Student: The target is a bacterial protein annotated as Bacteriocin-protection, YdeI or OmpD-Associated.

Target sequence: MPADLAGALALDPATAELWRGLTPLGRNEFVCWVEDAKKPETRQRRIRRTEEEMHEGKRRPCCWPGCKHRERTGR

Starting antibody Fv, each chain numbered sequentially: VH: QVQLQQPGAELVKPGASVKLSCKASGYTFTSYWMHWVKQRPGRGLEWIGRIFPAYGITAYNEKFKSKATLQVDKPSSTAYMQLSSLTSEDSAVYYCARLESDRHAALGYWGQGTTLTVSS VL: QAVVTQESALTTSPGETVTLTCRSSTGDVEDLRDANWVQEKPDHLFTGLIGGTSIRLPGVPARFSGSLIGDKAALTITGGQTEDEAIYFCALDIRLQKVFGGGTKLTVL

The two are predicted to dock like this:
């Protein structure tokens, strides 16, 4: 769990509750998506988008092909 | 199969309140956001709001914040929308709709709609 | 107060390809990240077609596809059929608000 994402998720109780309600796979996909960003601006957008997507009803990152570099489930 | 059952019609007087129901079946009710949508002839579709039944978390279109209240009854797998202070502008067909997937926000499953008529 | 704009009406013929478009008034490309398309037929029969801008929903015929074209989301019907005569709505999620377009009436002659 990167510290910047963790800090953003903790700011709002409803967001934190939605995050805890994700499956381990769903949380890992969001973490992988945020970490895949090359530019700082993209990373910050994906952090904001993680909160917004959960409130839009998504439980995994929308439309992203997934994390190809993970050898583990990200536990 | 996913089904969303709504009453076909409601007739109410101006100034009253009404509570429209949407009975869900064929899936885990608490696992998916439920949306509500208004349709008037020639006016297209207006998003009213959404509710996540597991936690009661809601979001509303700003236009409907003082008009609509979304609720759920988990034991009966039923979503409700209460509309208050009814006027003729509230006469419309109202749909409940569920997200199709956990990866996008597409409304894949729709109720048949309730026709609300607000008339003296 | 974002507005989502669609063509009000389009006409096509059986076997032809037609493309419907959907644009956000904000100009922000992030608004098009999860465009969804819904078909309305008589009597108030709504069917979801596309989510995530390009993902066909289960059971939707392969002639329906979604894409991005410039600053617009697009629904393309390749080899349209007479039963495709309907009203098509797009919806965008703009700052946690779901916003429908005005709908495109597709006539198939």
């Amino acid at each position: 769990m990167p510290a910047d994402l963790a800090g953003a998720l903790a700011l709002d109780p409803a967001t934190a509750e939605l995050w805890r309600g994700l499956t381990p796979l769903g949380r890992n996909e969001f973490v992988c998506w945020v970490e895949d960003a090359k530019k700082p601006e993209t990373r910050q957008r994906r952090i904001r988008r993680t909160e917004e997507e959960m409130h839009e009803g998504k439980r995994r990152p929308c439309c992203w092909p997934g994390c190809k570099h993970r050898e583990r489930t990200g536990r | 199969q996913v089904q969303l059952q709504q009453p076909g019609a409601e007739l109410v007087k101006p100034g009253a309140s009404v509570k429209l129901s949407c009975k869900a079946s064929g899936y885990t009710f608490t696992s998916y956001w439920m949306h509500w949508v208004k349709q008037r002839p020639g006016r297209g579709l207006e998003w009213i709001g959404r509710i996540f039944p597991a936690y009661g978390i809601t979001a509303y279109n700003e236009k409907f914040k003082s008009k609509a209240t979304l609720q759920v009854d988990k034991p009966s797998s039923t979503a409700y929308m209460q509309l208050s202070s009814l006027t003729s502008e509230d006469s419309a067909v109202y749909y409940c709709a569920r997200l199709e997937s956990d990866r996008h926000a597409a409304l894949g499953y729709w109720g048949q709609g309730t026709t609300l008529t607000v008339s003296s | 107060q974002a507005v989502v704009t669609q063509e009000s009406a389009l006409t096509t013929s059986p076997g032809e390809t037609v493309t419907l478009t959907c644009r956000s008034s904000t100009g922000d490309v992030e608004d098009l990240r999860d465009a969804n398309w819904v078909q309305e037929k008589p009597d108030h029969l709504f069917t979801g077609l596309i989510g995530g801008t390009s993902i066909r929903l289960p059971g939707v015929p392969a002639r329906f596809s979604g894409s991005l074209i410039g600053d617009k989301a697009a629904l393309t019907i390749t080899g349209g059929q007479t039963e495709d005569e309907a009203i098509y709505f797009c919806a965008l999620d703009i700052r946690l608000q779901k916003v429908f377009g005005g709908g495109t009436k597709l006539t198939v002659l």

Tutor: All structures and effects here come from computer prediction rather than measurement.

Student: What does heavy Phe52Tyr with light Asp34Asn/Asp93Lys do?

Tutor: Predicted affinity decreases sharply. Originally, heavy Phe52 rests against target Leu18, light Asp34 forms a salt bridge with target Lys58, and light Asp93 lies beside target Glu56. Losing the bridge may hurt, but the variant cannot be placed reliably, and no change can be singled out.

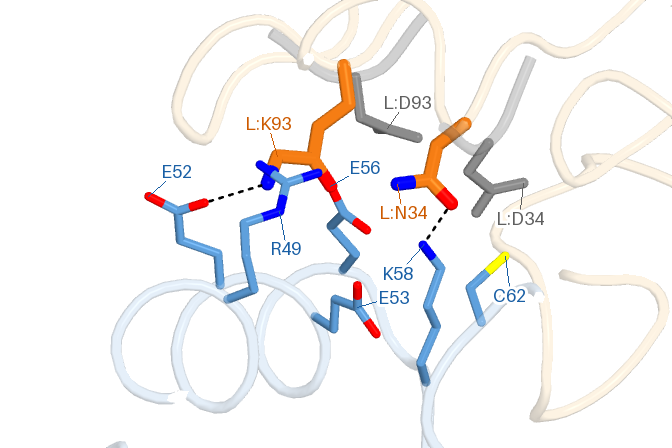
Light Asp34Asn/Asp93Lys near target Glu56 and Lys58, with old side chains gray, new ones orange and target residues blue. These views use one predicted model apiece and draw its polar contacts as dashes; the description keeps to bonds found in a majority of the models.

Student: And heavy Arg50Ser/Asp102Gly with light Asp93Tyr?

Tutor: The calculation strongly disfavors it, again without a dependable complex. Heavy Arg50 hydrogen-bonds to the backbone of target His55, which serine is probably too short to reach. Heavy Asp102 pairs backbone to backbone with target Arg59, and glycine might loosen that loop.

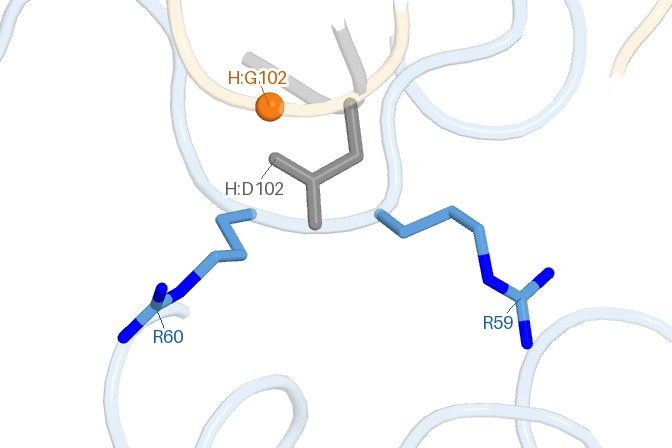
Heavy Asp102Gly, overlaid on the earlier pose, with target Arg59 and Arg60.

Student: What about heavy Asp102Trp alone?

Tutor: Computed binding goes down steeply. With no trustworthy pose, the cause is an inference: a bulky, neutral ring probably suits target Arg59 and Arg60 less well than an acid does.

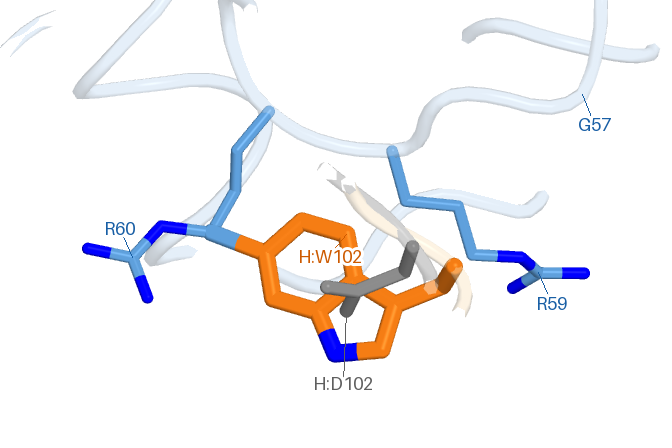
Heavy Asp102Trp beside target Gly57, Arg59 and Arg60.

Student: How does heavy Asp102Ala with light Arg33Tyr/Arg95Tyr fare?

Tutor: It is expected to reduce affinity greatly, and its placement is uncertain. It removes repulsions between the light arginines and the target's basic residues, but also the bridge from light Arg33 to target Glu56 and, once more, the acid at heavy 102.

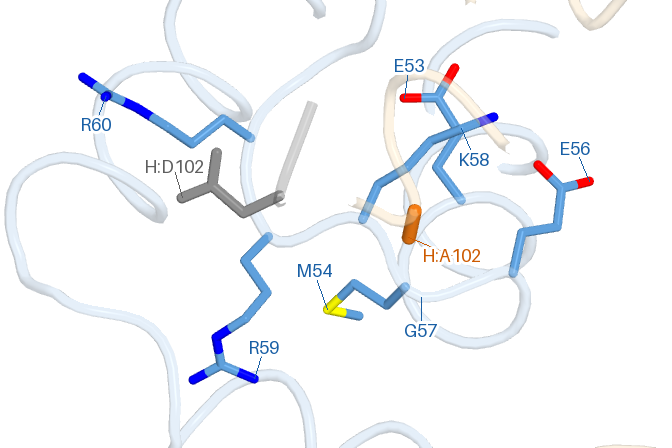
Heavy Asp102Ala, overlaid on the earlier pose, near target Gly57, Arg59 and Arg60.

Student: What happens with light Leu96Arg?

Tutor: Predicted affinity increases. This CDR-L3 leucine leaned on target Glu52, whereas arginine bridges to target Glu51 and lies along His55. A long, positive side chain appears to suit this acidic stretch of helix. The variant becomes the parent sequence.

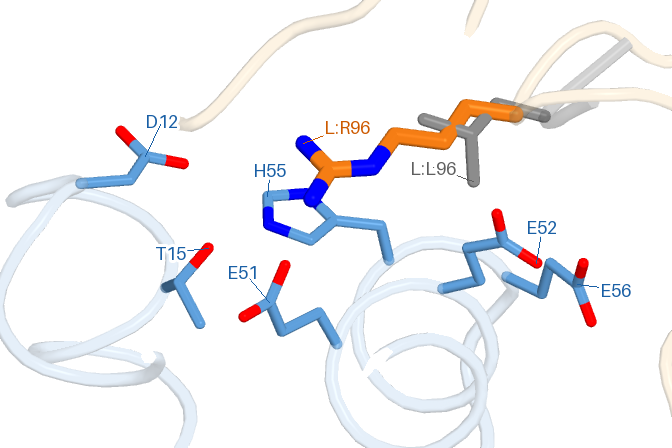
Light Leu96Arg with target Glu51, Glu52 and His55.

Student: On that parent, what does heavy Phe52Asp do?

Tutor: Computed binding goes down. The CDR-H2 ring against target Leu18 gives way to a salt bridge with target Arg59, and heavy Tyr55 loses touch with target Glu17. In this setting, the bridge apparently does not repay the lost packing.

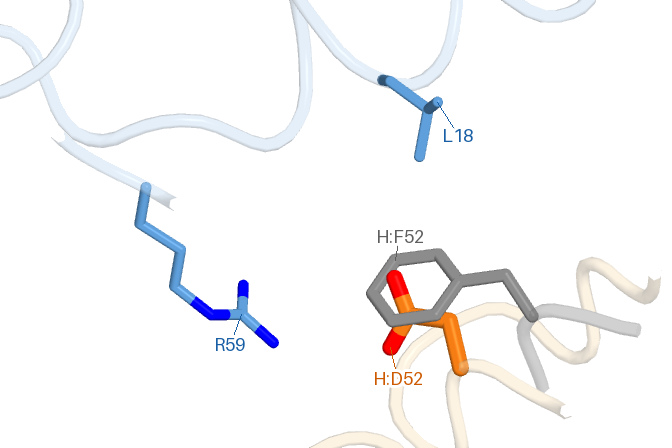
Heavy Phe52Asp with target Leu18 and Arg59.

Student: And heavy Leu99Tyr?

Tutor: The calculation disfavors it. Both side chains meet target Gly57, but with tyrosine, heavy Asp102 loses its backbone bond to target Arg59. The larger ring may shift CDR-H3, at a cost that new contacts elsewhere, including light Asp93 with target Lys58, do not cover.

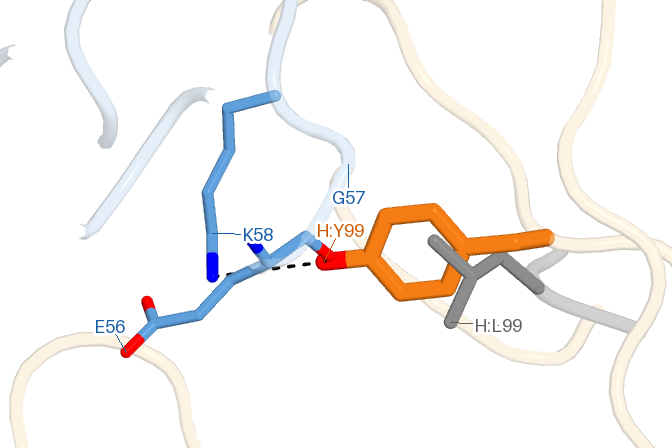
Heavy Leu99Tyr near target Glu56, Gly57 and Lys58.

Student: What of heavy Arg50Leu/Asp102Glu with light Arg33Gln?

Tutor: This is expected to reduce affinity. Heavy Glu102 adds a backbone bond and a salt bridge to target Arg60. However, heavy Leu50 rests on target Glu56 and cannot bond to the His55 backbone, while light Gln33 gives up a bridge to target Glu53. Those losses may outweigh the gain.

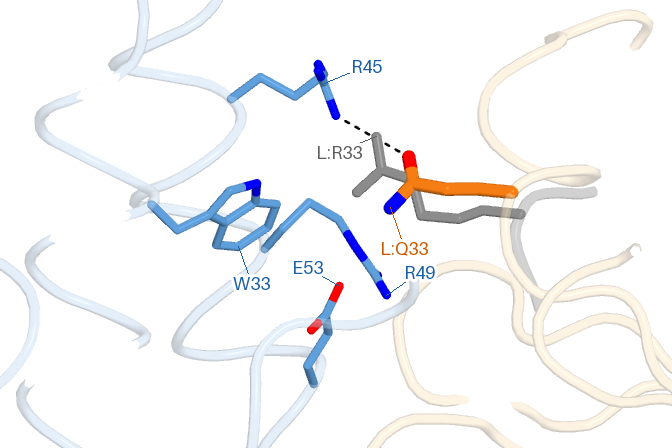
Light Arg33Gln with target Trp33, Arg45, Arg49 and Glu53.

Student: What does light Arg33Leu do by itself?

Tutor: Predicted affinity is essentially unchanged, so the parent sequence stays. Leucine only grazes target Cys62 and Cys63. The bridge to target Glu53 goes, but so does the repulsion from target Arg49, and the two may cancel. That hints that heavy 50 mattered more in the previous step.

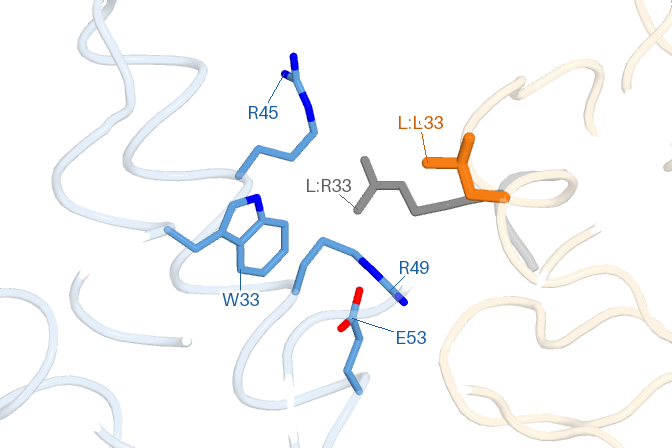
Light Arg33Leu with target Trp33, Arg45, Arg49 and Glu53.

Student: How about heavy Tyr55Leu with light Arg96Gly?

Tutor: Computed binding goes down. Heavy Leu55 keeps contact with target Glu17 and adds Leu18, but light Gly96 forfeits the bridge to target Glu51 and the contact with His55. Given what arginine contributed there, its removal is the likelier cause.

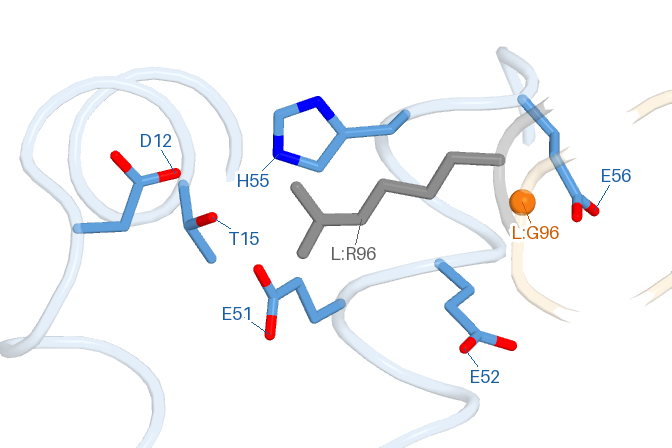
Light Arg96Gly near target Glu51, His55 and Glu56.

Student: What comes of heavy Trp33Phe/Ala54Lys/Asp102Glu?

Tutor: The calculation favors it, making it the parent sequence. Heavy Phe33 retains tryptophan's contacts with target Leu18, His55 and Gly57, and heavy Lys54 finds no lasting partner. Heavy Glu102, one carbon longer than aspartate, bridges to target Arg60 and pairs with the backbones of both Arg59 and Arg60. That is a plausible source of the gain, though it is not isolated.

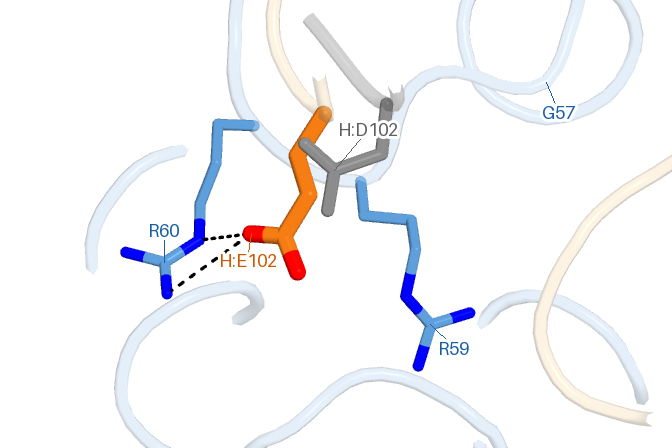
Heavy Asp102Glu with target Gly57, Arg59 and Arg60.

Student: And heavy Phe52Asp/Tyr55Leu/Leu99Asn/His104Asn?

Tutor: Predicted affinity increases, and all four changes are carried forward. On the heavy chain, Asp52 bridges to target Arg59, whose side chain is also near enough to bond with the backbones of heavy Thr30 and Ser31. Heavy Asn99 trades contact with target Gly57 for a hydrogen bond to the Glu56 backbone, while heavy Asn104, like histidine, only brushes the target.

Heavy Asp52 was disfavored alone. Here heavy Leu55 covers target Glu17 and Leu18, perhaps replacing the packing that the phenylalanine supplied, although other neighbors differ too.

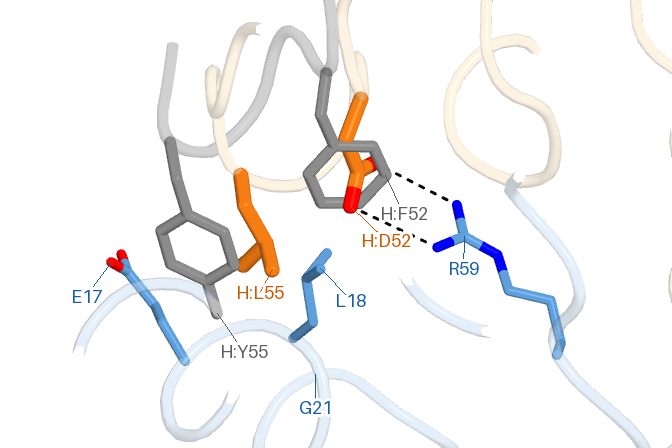
Heavy Phe52Asp/Tyr55Leu with target Glu17, Leu18, Gly21 and Arg59.

Student: What does heavy Arg50Lys with light Gln97Leu do?

Tutor: Computed binding goes up, giving a new parent sequence. Heavy Lys50 keeps the bond to the backbone of target His55 but drops another to that residue, and heavy Phe33 loses its contact with it too. Light 97 has no stable target contact before or after. The contacts do not explain this gain.

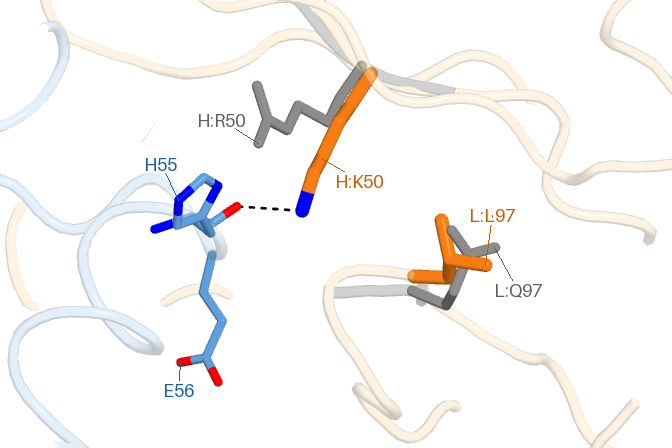
Heavy Arg50Lys and light Gln97Leu with target His55 and Glu56.

Student: What about heavy Arg103Tyr/Asn104His with light Arg96Gly?

Tutor: Predicted affinity decreases greatly. Heavy Tyr103 still lies against target Arg60 but lacks arginine's bridge to Glu29 and its bond to the Pro61 backbone. Light Gly96 loses bridges to target Asp12 and Glu51, while heavy 104 remains peripheral. Removing both arginines probably accounts for the drop, in unknown shares.

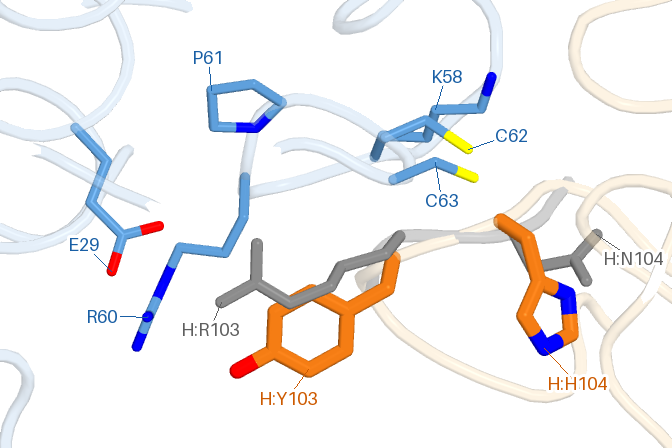
Heavy Arg103Tyr/Asn104His near target Glu29, Lys58, Arg60 and Pro61.

Student: And heavy Asp52Tyr/Leu55Tyr?

Tutor: The calculation disfavors it heavily. Heavy Tyr52 touches target Leu18, but the bridge to target Arg59 disappears, as do that arginine's contacts with heavy Thr30 and Phe33. Heavy Tyr55 meets only target Glu17, where leucine also reached Leu18 and Gly21. Aspartate and leucine appear to work as a pair.

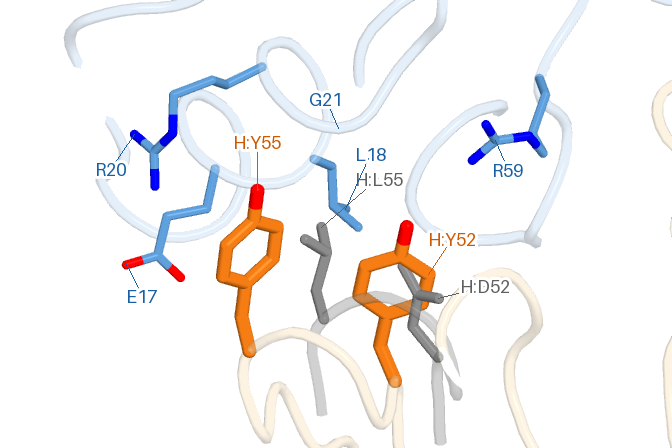
Heavy Asp52Tyr/Leu55Tyr with target Glu17, Leu18, Gly21 and Arg59.

Student: Which design comes out best overall?

Tutor: The one combining heavy Trp33Phe/Arg50Lys/Phe52Asp/Ala54Lys/Tyr55Leu/Leu99Asn/Asp102Glu/His104Asn with light Leu96Arg/Gln97Leu. Its predicted affinity is far above the start's, and its interface is modelled with confidence.

Final sequence: VH: QVQLQQPGAELVKPGASVKLSCKASGYTFTSYFMHWVKQRPGRGLEWIGKIDPKLGITAYNEKFKSKATLQVDKPSSTAYMQLSSLTSEDSAVYYCARNESERNAALGYWGQGTTLTVSS VL: QAVVTQESALTTSPGETVTLTCRSSTGDVEDLRDANWVQEKPDHLFTGLIGGTSIRLPGVPARFSGSLIGDKAALTITGGQTEDEAIYFCALDIRRLKVFGGGTKLTVL

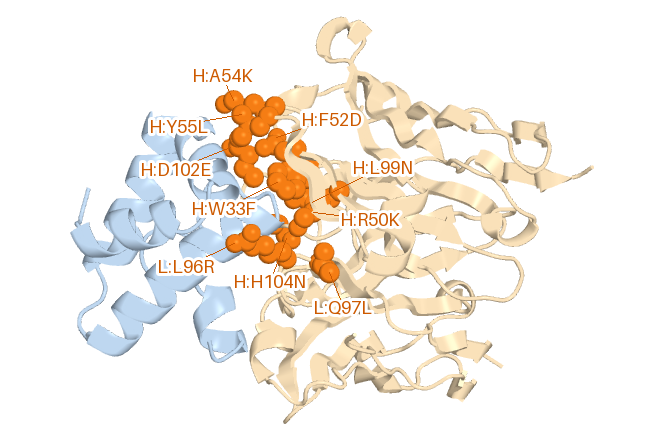
The final complex, with the target pale blue, the binder pale orange and side chains that differ from the start as orange spheres.

Student: So what does this target want from a binder?

Tutor: The predictions favor acids facing its basic loop: heavy Glu102 for target Arg60, light Asp34 for Lys58, and heavy Asp52 for Arg59, the last accompanied by heavy Leu55. They favor arginines facing its acids: light 96 for target Asp12 and Glu51, and heavy 103 for Glu29. Heavy Lys50 and Asn99 supply hydrogen bonds to the target backbone at His55 and Glu56, while nonpolar heavy Leu55 and Ile57 cover target Glu17 and Leu18. Light 33 seems more tolerant. Several of these preferences rest on combined changes.

The calculations argue against a neutral residue at heavy 102, glycine at light 96, tyrosine at heavy 99, and swapping the aspartate and leucine at heavy 52 and 55 for tyrosines.